The binder covers a patch of a Burkholderiaceae protein-tyrosine-phosphatase where the target's C-terminal helix lies beside its β-strands. The patch combines nonpolar side chains from the helix and strands with charged residues and backbone groups, some on the neighbouring loops. The binder is a helical minibinder of 92 residues. All structures here are modelled, and every effect on binding is a computed judgement of the modelled interface, not a measurement.

Target sequence: MIRNILVVCTGNLYRSPIAEALLQASLPDCEVRSAGLHAALGTLAPAVLKDMFAAQGLSRPHWAPWQIGAADVARADLLLVMEAAQKRELEKRFPAASGKTFLYGASAGGDIEDPHGGSVEMLRNCFEQIRSCVPGWVKRVDALNGARQHD

Starting binder: GPARKSREHWEKLFEEADNLQDDQLVHLGLRKEHAHWQAKLAEYRERRRSGEATEKDREREVDTERALPRMEKLGARILAKIAEVERELAAQ

The predicted pose of the binder on its target:
């Protein structure tokens, strides 16, 4: 069963929070969290991102960036990264990630570009790109979790 | 029985997978499902040994004993497919 999903980007400011919120809304029986490979600890949640969340009826209980650790990797049933390079770094740092780490944007051309330091339009495009991948991940998680064959 | 139906579900998922990442996802899910059925088999066997097994428990024990080797063969087929695709990509 896939129950614990961890979405990972670099800073845990933009990409992984967006994917976390969107996946959690669509997978209510899973626990979806996010973290950073190099989390921007102490950074306030970007106001523009909070505004975009509010406009879409999305919220997060905790906006503080989280530095990924070995316990987070061990707990996760599925790890989703925003870039192929992040997959390589994560698996090198945490061998337990091997075999359960996948590229979030594979269906949308691969890597999802970091919007940090870019325009509001770049952030909006990133948000929409991440959203476009959600139905495919819901279908995949539902298939992997298919009804237990108990009958 | 339920273990056989589970194996059939995973065979269908593998048949439907059409790219490397989906092959790898199916393998991840199958590995977790195989571990689940190994634990269930141990539970059914303990109930039988203790004299607490129902008729349904005994049926599920047999179903699970038959399904596990087939899940293992399916896992090996998936890994072989992944290895073949990875070699093809490395040769490009």
């Amino acid at each position: 069963m896939i129950r614990n999903i961890l979405v990972v980007c670099t800073g845990n400011l933009y990409r992984s929070p967006i994917a976390e919120a969107l996946l959690q809304a669509s997978l209510p029986d899973c626990e979806v969290r996010s973290a950073g490979l190099h989390a921007a600890l102490g950074t306030l949640a970007p106001a523009v991102l909070k505004d975009m969340f509010a406009a879409q009826g999305l919220s997060r209980p905790h906006w503080a960036p989280w530095q990924i650790g070995a316990a987070d990797v061990a707990r996760a049933d599925l790890l989703l990264v925003m870039e192929a390079a992040q997959k390589r770094e994560l698996e090198k740092r945490f061998p337990a990630a091997s075999g359960k780490t996948f590229l979030y944007g594979a269906s949308a051309g691969g890597d999802i570009e970091d919007p940090h330091g870019g325009s509001v339009e770049m952030l909006r495009n990133c948000f929409e790109q991440i959203r476009s991948c959600v139905p495919g991940w819901v279908k995949r998680v539902d298939a992997l979790n298919g009804a237990r064959q108990h009958d | 029985g339920p273990a056989r139906k589970s194996r059939e579900h995973w065979e269908k998922l593998f048949e439907e997978a059409d790219n490397l990442q989906d092959d790898q996802l199916v393998h991840l899910g199958l590995r977790k499902e195989h571990a689940h059925w190994q634990a269930k088999l141990a539970e059914y066997r303990e109930r039988r040994r203790s004299g607490e097994a129902t008729e349904k428990d005994r049926e599920r024990e047999v179903d699970t004993e038959r399904a596990l080797p087939r899940m293992e063969k399916l896992g090996a087929r998936i890994l072989a497919k992944i290895a073949e695709v990875e070699r093809e990509l490395a040769a490009q």

In the starting design, the binder's first helix meets the end of the target helix, with H9 hydrogen bonding to the backbone of target A143, L13 against the same residue and W10 against target L144. The second helix supplies the remaining main contacts. Its Q21, Q24, L25 and L28 surround target F102, while D22 and K32 form salt bridges with target R140 and D77, respectively. This design is the initial running best, and edit positions always refer to the binder.

Variant 1 changes K to V at position 5 and L to V at position 25, and predicted affinity is essentially unchanged. On the first helix, V5 gives up the contact that lysine makes with target Q149. On the second, V25 still reaches target F102 and W137, suggesting that a shorter nonpolar side chain is enough for this aromatic surface. Neither edit is kept.

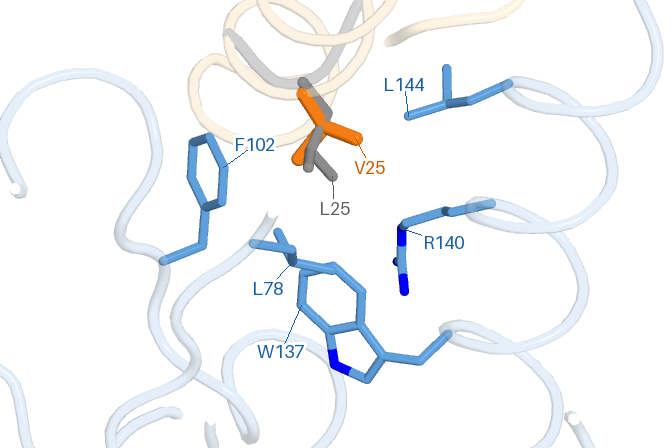
L to V at position 25 near target F102 and W137, with the old side chain in gray, the new one in orange and target residues in blue. In every panel, a dashed line is a polar contact in that particular model; the discussion ignores those that don't recur across predictions.

Variant 2, with Q to F at position 21 and V to L at position 26, underperforms the running best in silico by a wide margin. Q21 rests against target F102 and hydrogen bonds to the backbone of target L103. Phenylalanine spreads onto target A106, W137 and R140 but cannot form that bond. Position 26 only grazes target L144 with either side chain. The ring may be too bulky for a site that suits a slender polar group, although the edits are not tested separately.

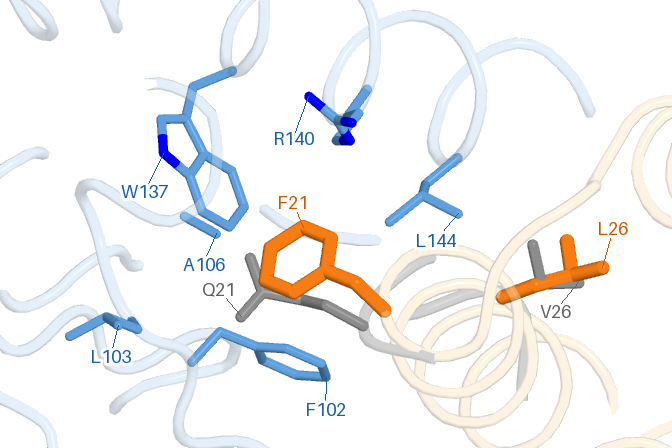
Q to F at position 21 and V to L at position 26, with target F102, L103, W137 and L144.

Variant 3 carries D to K at position 23 and R to E at position 70. Predicted affinity rises. Neither position, on the second and third helices respectively, contacts the target consistently before or after. Elsewhere, binder Q21 gains packing against target L103, and L28 takes over from K32 in touching target I2. The charge reversals may act through the binder's own fold or overall electrostatics, but the contacts do not explain the gain. This variant becomes the running best.

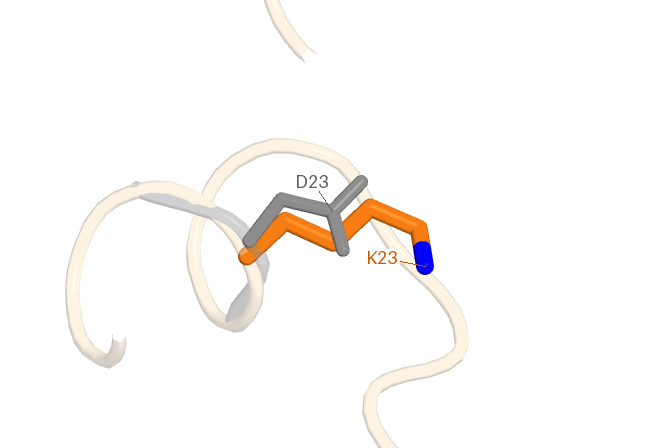
D to K at position 23, with no target residue close enough to be drawn.

Variant 4 introduces R to Y at position 7 and E to A at position 43, and performs on a par with the running best in silico. Both positions stay clear of lasting target contact. Binder K40 picks up a salt bridge to target D151, while the contacts just gained by Q21 and L28 disappear. The running best stands.

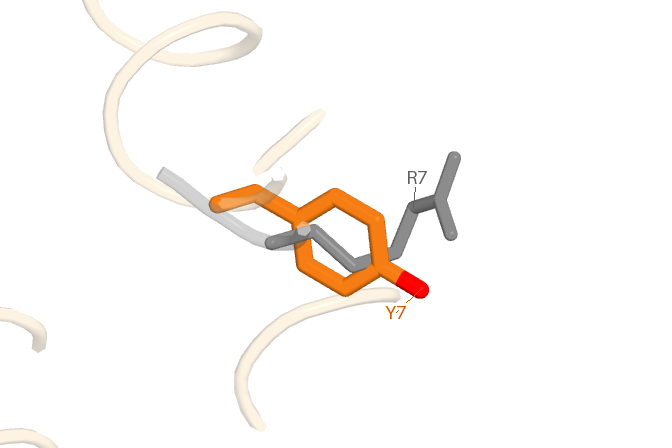
R to Y at position 7, with no target residue near enough to appear.

In variant 5, Q to I at position 21 and E to H at position 33 lower predicted affinity. Isoleucine keeps the contact with target F102 but has no amide to bond with the L103 backbone. Position 33, further along the second helix, only brushes target M1, A147 and their surroundings in either form. Binder H9 also loses its bond to target A143, and L28 leaves target F102. Loss of the glutamine's anchoring bond is a plausible cause, though removal of the acid may contribute.

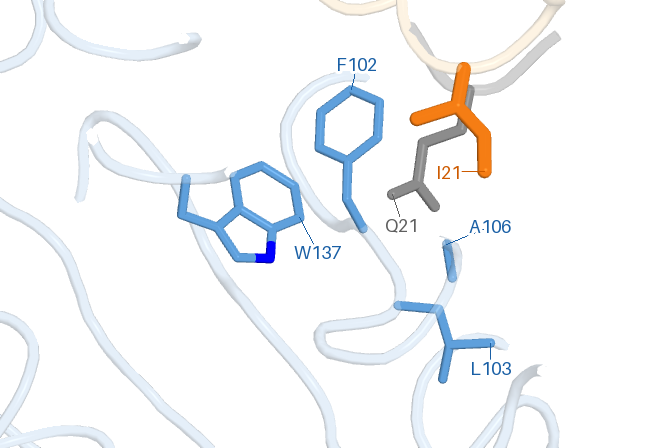
Q to I at position 21, beside target F102 and L103.

Variant 6 combines L to H at position 25 with K to E at position 32, and predicted affinity falls sharply. In the running best, L25 lies among target F102, W137, R140 and L144, and K32 pairs with target D77. The variant has no reliably modelled binding arrangement, so its contacts cannot be described. A polar ring in a largely nonpolar site and an acid facing another acid are both likely to be unfavorable, and either could be responsible.

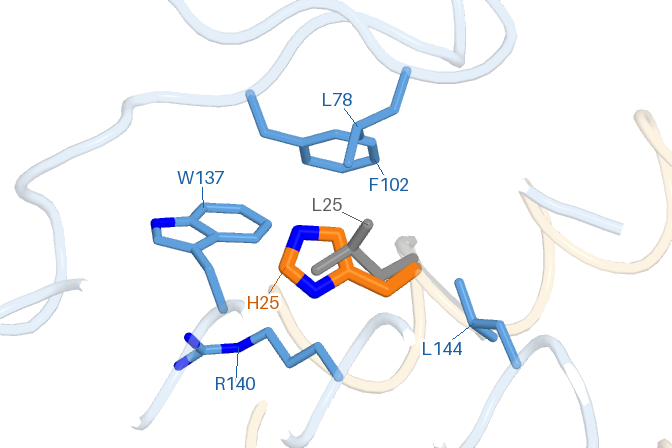
L to H at position 25, with target L78, F102, W137, R140 and L144.

Variant 7 makes L to V at position 25 and K to W at position 32, leaving predicted affinity about level. Valine again holds target F102 and W137, though it falls short of R140 and L144. Tryptophan replaces the salt bridge to target D77 with packing on that residue and a hydrogen bond to its backbone. Positive charge therefore seems dispensable at position 32 if the side chain engages D77 another way. The edits are not carried forward.

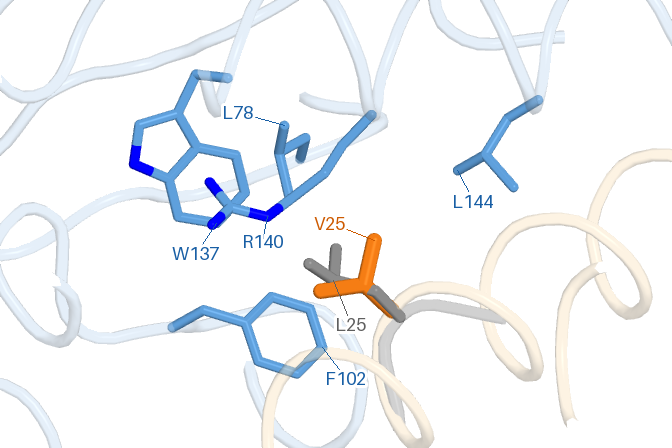
L to V at position 25, facing target F102, W137, R140 and L144.

With R to L at position 7 and Q to E at position 21, variant 8 underperforms in silico. Position 7 remains off the interface. Glutamate has nearly the shape of glutamine, yet it loses the bond to the target L103 backbone and only skims target F102 and A106. Binder L28 also slips off target F102. A carboxylate cannot donate a hydrogen bond and is costly to bury, which may explain why similar shape is not enough.

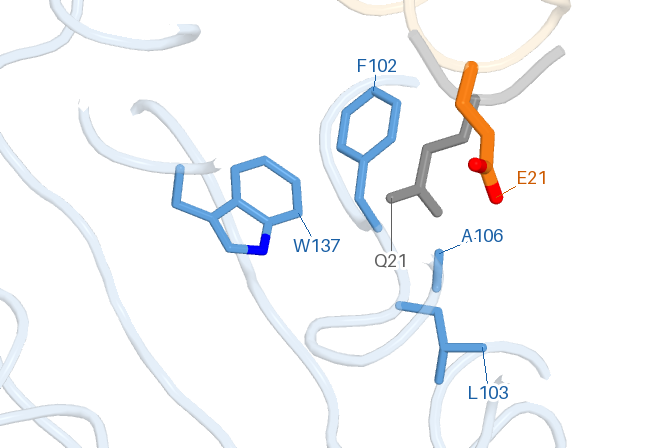
Q to E at position 21, near target F102, L103 and A106.

Variant 9 changes L to F at position 28 and E to D at position 33, with no clear shift in predicted affinity. F28 preserves the leucine's contacts with target I2, K100 and F102 and extends to L144. D33 forms a salt bridge with target R148, where the glutamate makes only glancing contacts. These gains may be offset by binder Q24 and K32 losing their packing on target F102 and D77, respectively. The running best is retained.

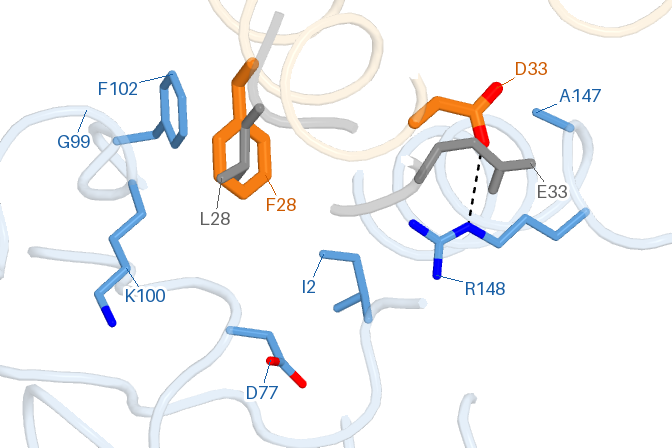
L to F at position 28 and E to D at position 33, with target I2, K100, F102 and R148.

Variant 10 has D to I at position 22 and E to A at position 33. A large fall in predicted affinity follows. D22 both packs against and forms a salt bridge with target R140, whereas isoleucine hardly reaches it. A33 has no persistent target contact. The broken charge pair is the most direct explanation, but the variant removes both acids near the target's arginines, so their shares cannot be separated.

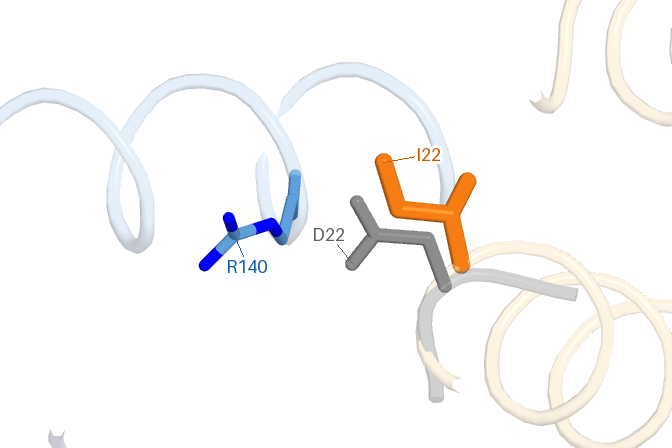
D to I at position 22, opposite target R140.

Variant 11, with Q to Y at position 21 and H to T at position 36, markedly underperforms in silico. Position 36 has no stable target contact in the running best or the variant. Tyrosine covers target F102, A106, W137 and R140, as phenylalanine does, and it also hydrogen bonds to the L103 backbone. That bond alone is evidently no guarantee. The poor showing of both aromatic variants suggests that size and geometry also matter at position 21.

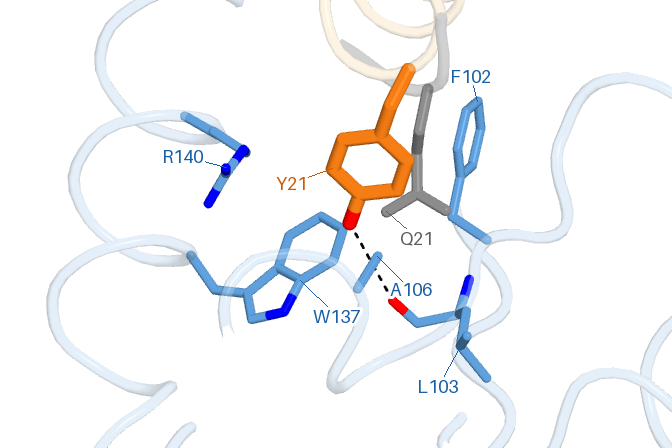
Q to Y at position 21, among target F102, L103, A106, W137 and R140.

Predicted affinity falls in variant 12, which pairs H to K at position 9 with Q to E at position 21. K9 stays against target A147 but trades the histidine's bond to the A143 backbone for one to target Q149. E21 again loses the bond to target L103, and binder L28 again leaves target F102. A new salt bridge from binder R60 to target D151 does not make up the difference. The repeat of the pattern in variant 8 points toward the glutamate.

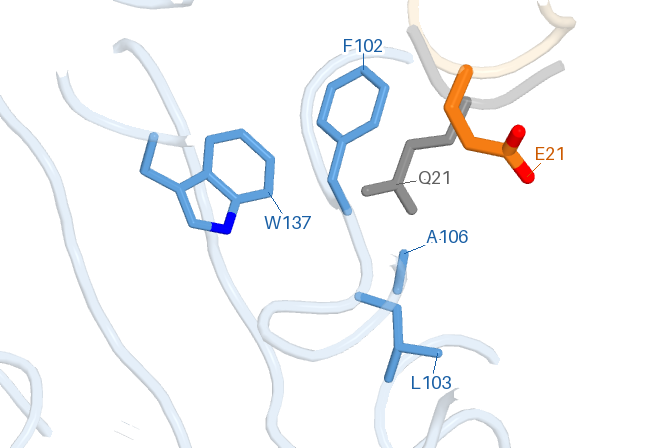
Q to E at position 21, with target F102, L103, A106 and W137.

Variant 13 introduces R to Y at position 7 and W to I at position 10, and it far outperforms the running best in silico. Y7 makes no lasting target contact. W10 touches target L144 and A147, while the smaller isoleucine touches only A147. Binder L13 now reaches target L144, and H9 gains packing on target G146 and a hydrogen bond to the A147 backbone. Removing the bulky indole may let the first helix seat better against the target helix. Since Y7 brings no gain in variant 4, I10 is the likelier contributor, although it is not tested alone. Both edits join those of variant 3 in the new running best.

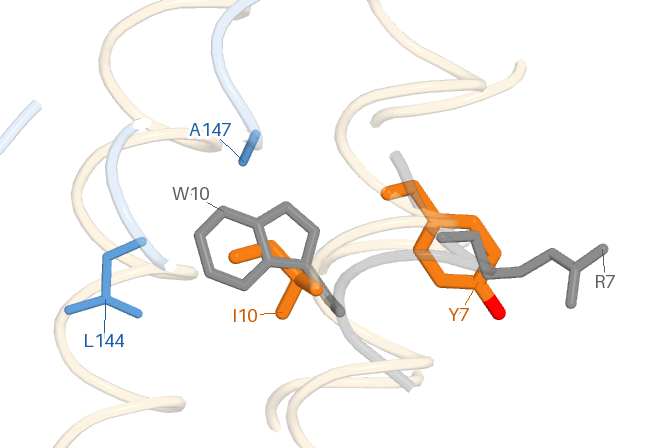
W to I at position 10 and R to Y at position 7, with target L144 and A147.

Variant 14 applies Q to I at position 21 and L to Q at position 28, and predicted affinity falls. I21 lacks the bond to target L103 and makes only marginal contact with F102. Q28 keeps target K100 and bonds to the D77 backbone, but abandons the nonpolar I2 and F102. Binder R31 also loses its bond to the backbone of target G99. Both edits loosen the cover over target F102, which probably outweighs the new polar contact.

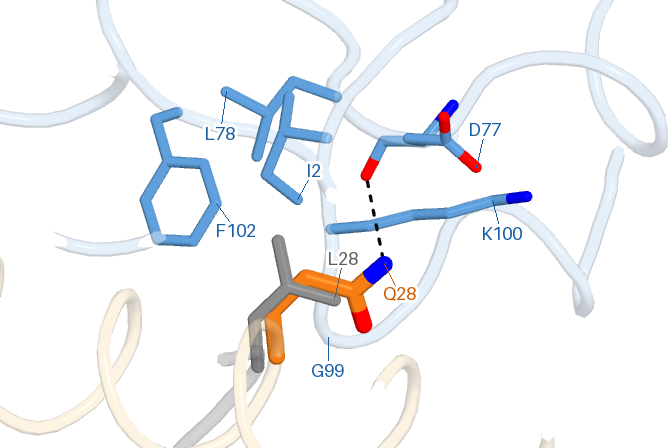
L to Q at position 28, with target I2, D77, K100 and F102.

Variant 15, carrying I to L at position 10 and E to F at position 33, underperforms in silico. Leucine touches target A147 just as isoleucine does. In the current running best, E33 forms a salt bridge with target R148. Phenylalanine lies against target M1, A147 and R148 but cannot pair with the charge, and binder H36 loses its hydrogen bond and packing with R148. Disruption around this arginine is the more apparent cause, though the leucine cannot be cleared.

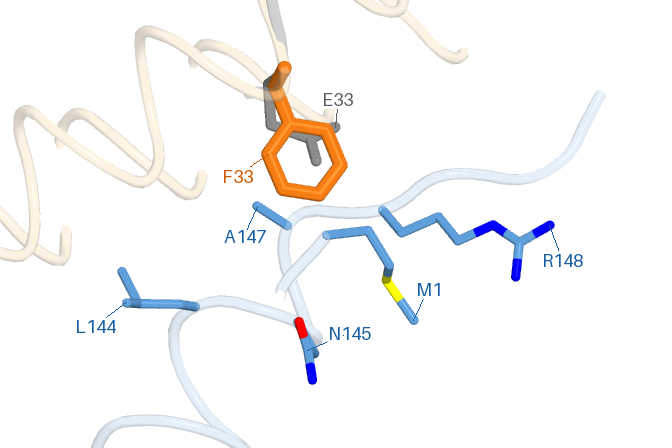
E to F at position 33, near target M1, A147 and R148.

In variant 16, I to M at position 10 and H to Y at position 27 leave predicted affinity much the same. Methionine maintains the contact with target A147, and position 27 does not engage the target in either form. Binder L28 loses target I2 without evident cost. Position 10 thus appears to accept another nonpolar side chain smaller than tryptophan. Neither edit is adopted.

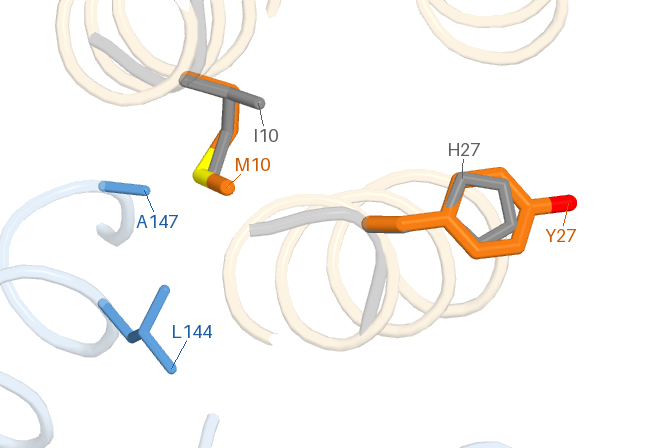
I to M at position 10 and H to Y at position 27, with target L144 and A147.

Variant 17 changes L to F at position 25 and E to M at position 33. Predicted affinity falls. F25 adds target L78, R140, V141 and L144 to the leucine's contacts with F102 and W137, while M33 keeps target A147 but loses the salt bridge to R148. Binder H9 also loses its bond to target A147, and L28 its contact with target I2. The larger ring may displace the binder slightly, or the missing acid may dominate.

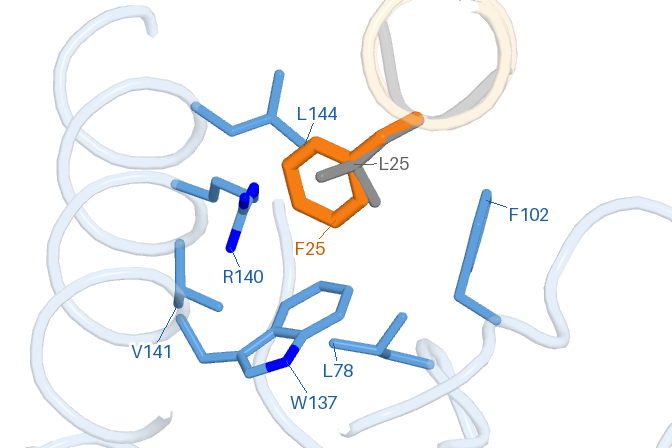
L to F at position 25, surrounded by target L78, F102, W137, R140, V141 and L144.

The overall best is variant 13, which has a confidently modelled interface and far outperforms the starting design in silico. It carries R to Y at position 7, W to I at position 10, D to K at position 23 and R to E at position 70. Of these, only position 10 contacts the target directly.

Final binder: GPARKSYEHIEKLFEEADNLQDKQLVHLGLRKEHAHWQAKLAEYRERRRSGEATEKDREREVDTERALPEMEKLGARILAKIAEVERELAAQ

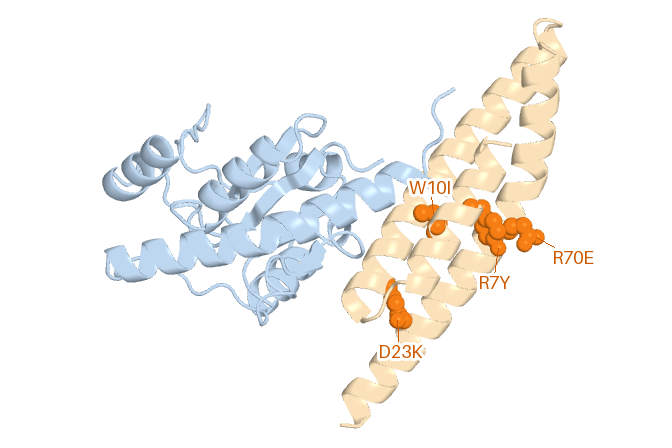
The final complex, with the target in pale blue, the binder in pale orange and side chains that differ from the start as orange spheres.

Because the edits come in pairs, the preferences at individual positions are inferences. Around target F102, the predictions favor glutamine at binder position 21, bonded to the target L103 backbone, with nonpolar residues at positions 25 and 28. Leucine or valine serves at 25, and leucine or phenylalanine at 28. Along the target helix, they favor a medium-sized nonpolar residue such as isoleucine or methionine at position 10, alongside L13 and an H9 that bonds to the backbone of target A143 and A147. At the edges, they favor aspartate at 22 facing target R140, an acid at 33 facing target R148, and lysine or tryptophan at 32 against target D77.

The predictions disfavor aromatic, branched nonpolar or acidic replacements for Q21, polar residues at 25 or 28, an acid at 32, and loss of the acids at 22 and 33. Added bulk also warrants caution, since the variants with larger rings at 21 or 25 touch more of the target yet have lower predicted affinity.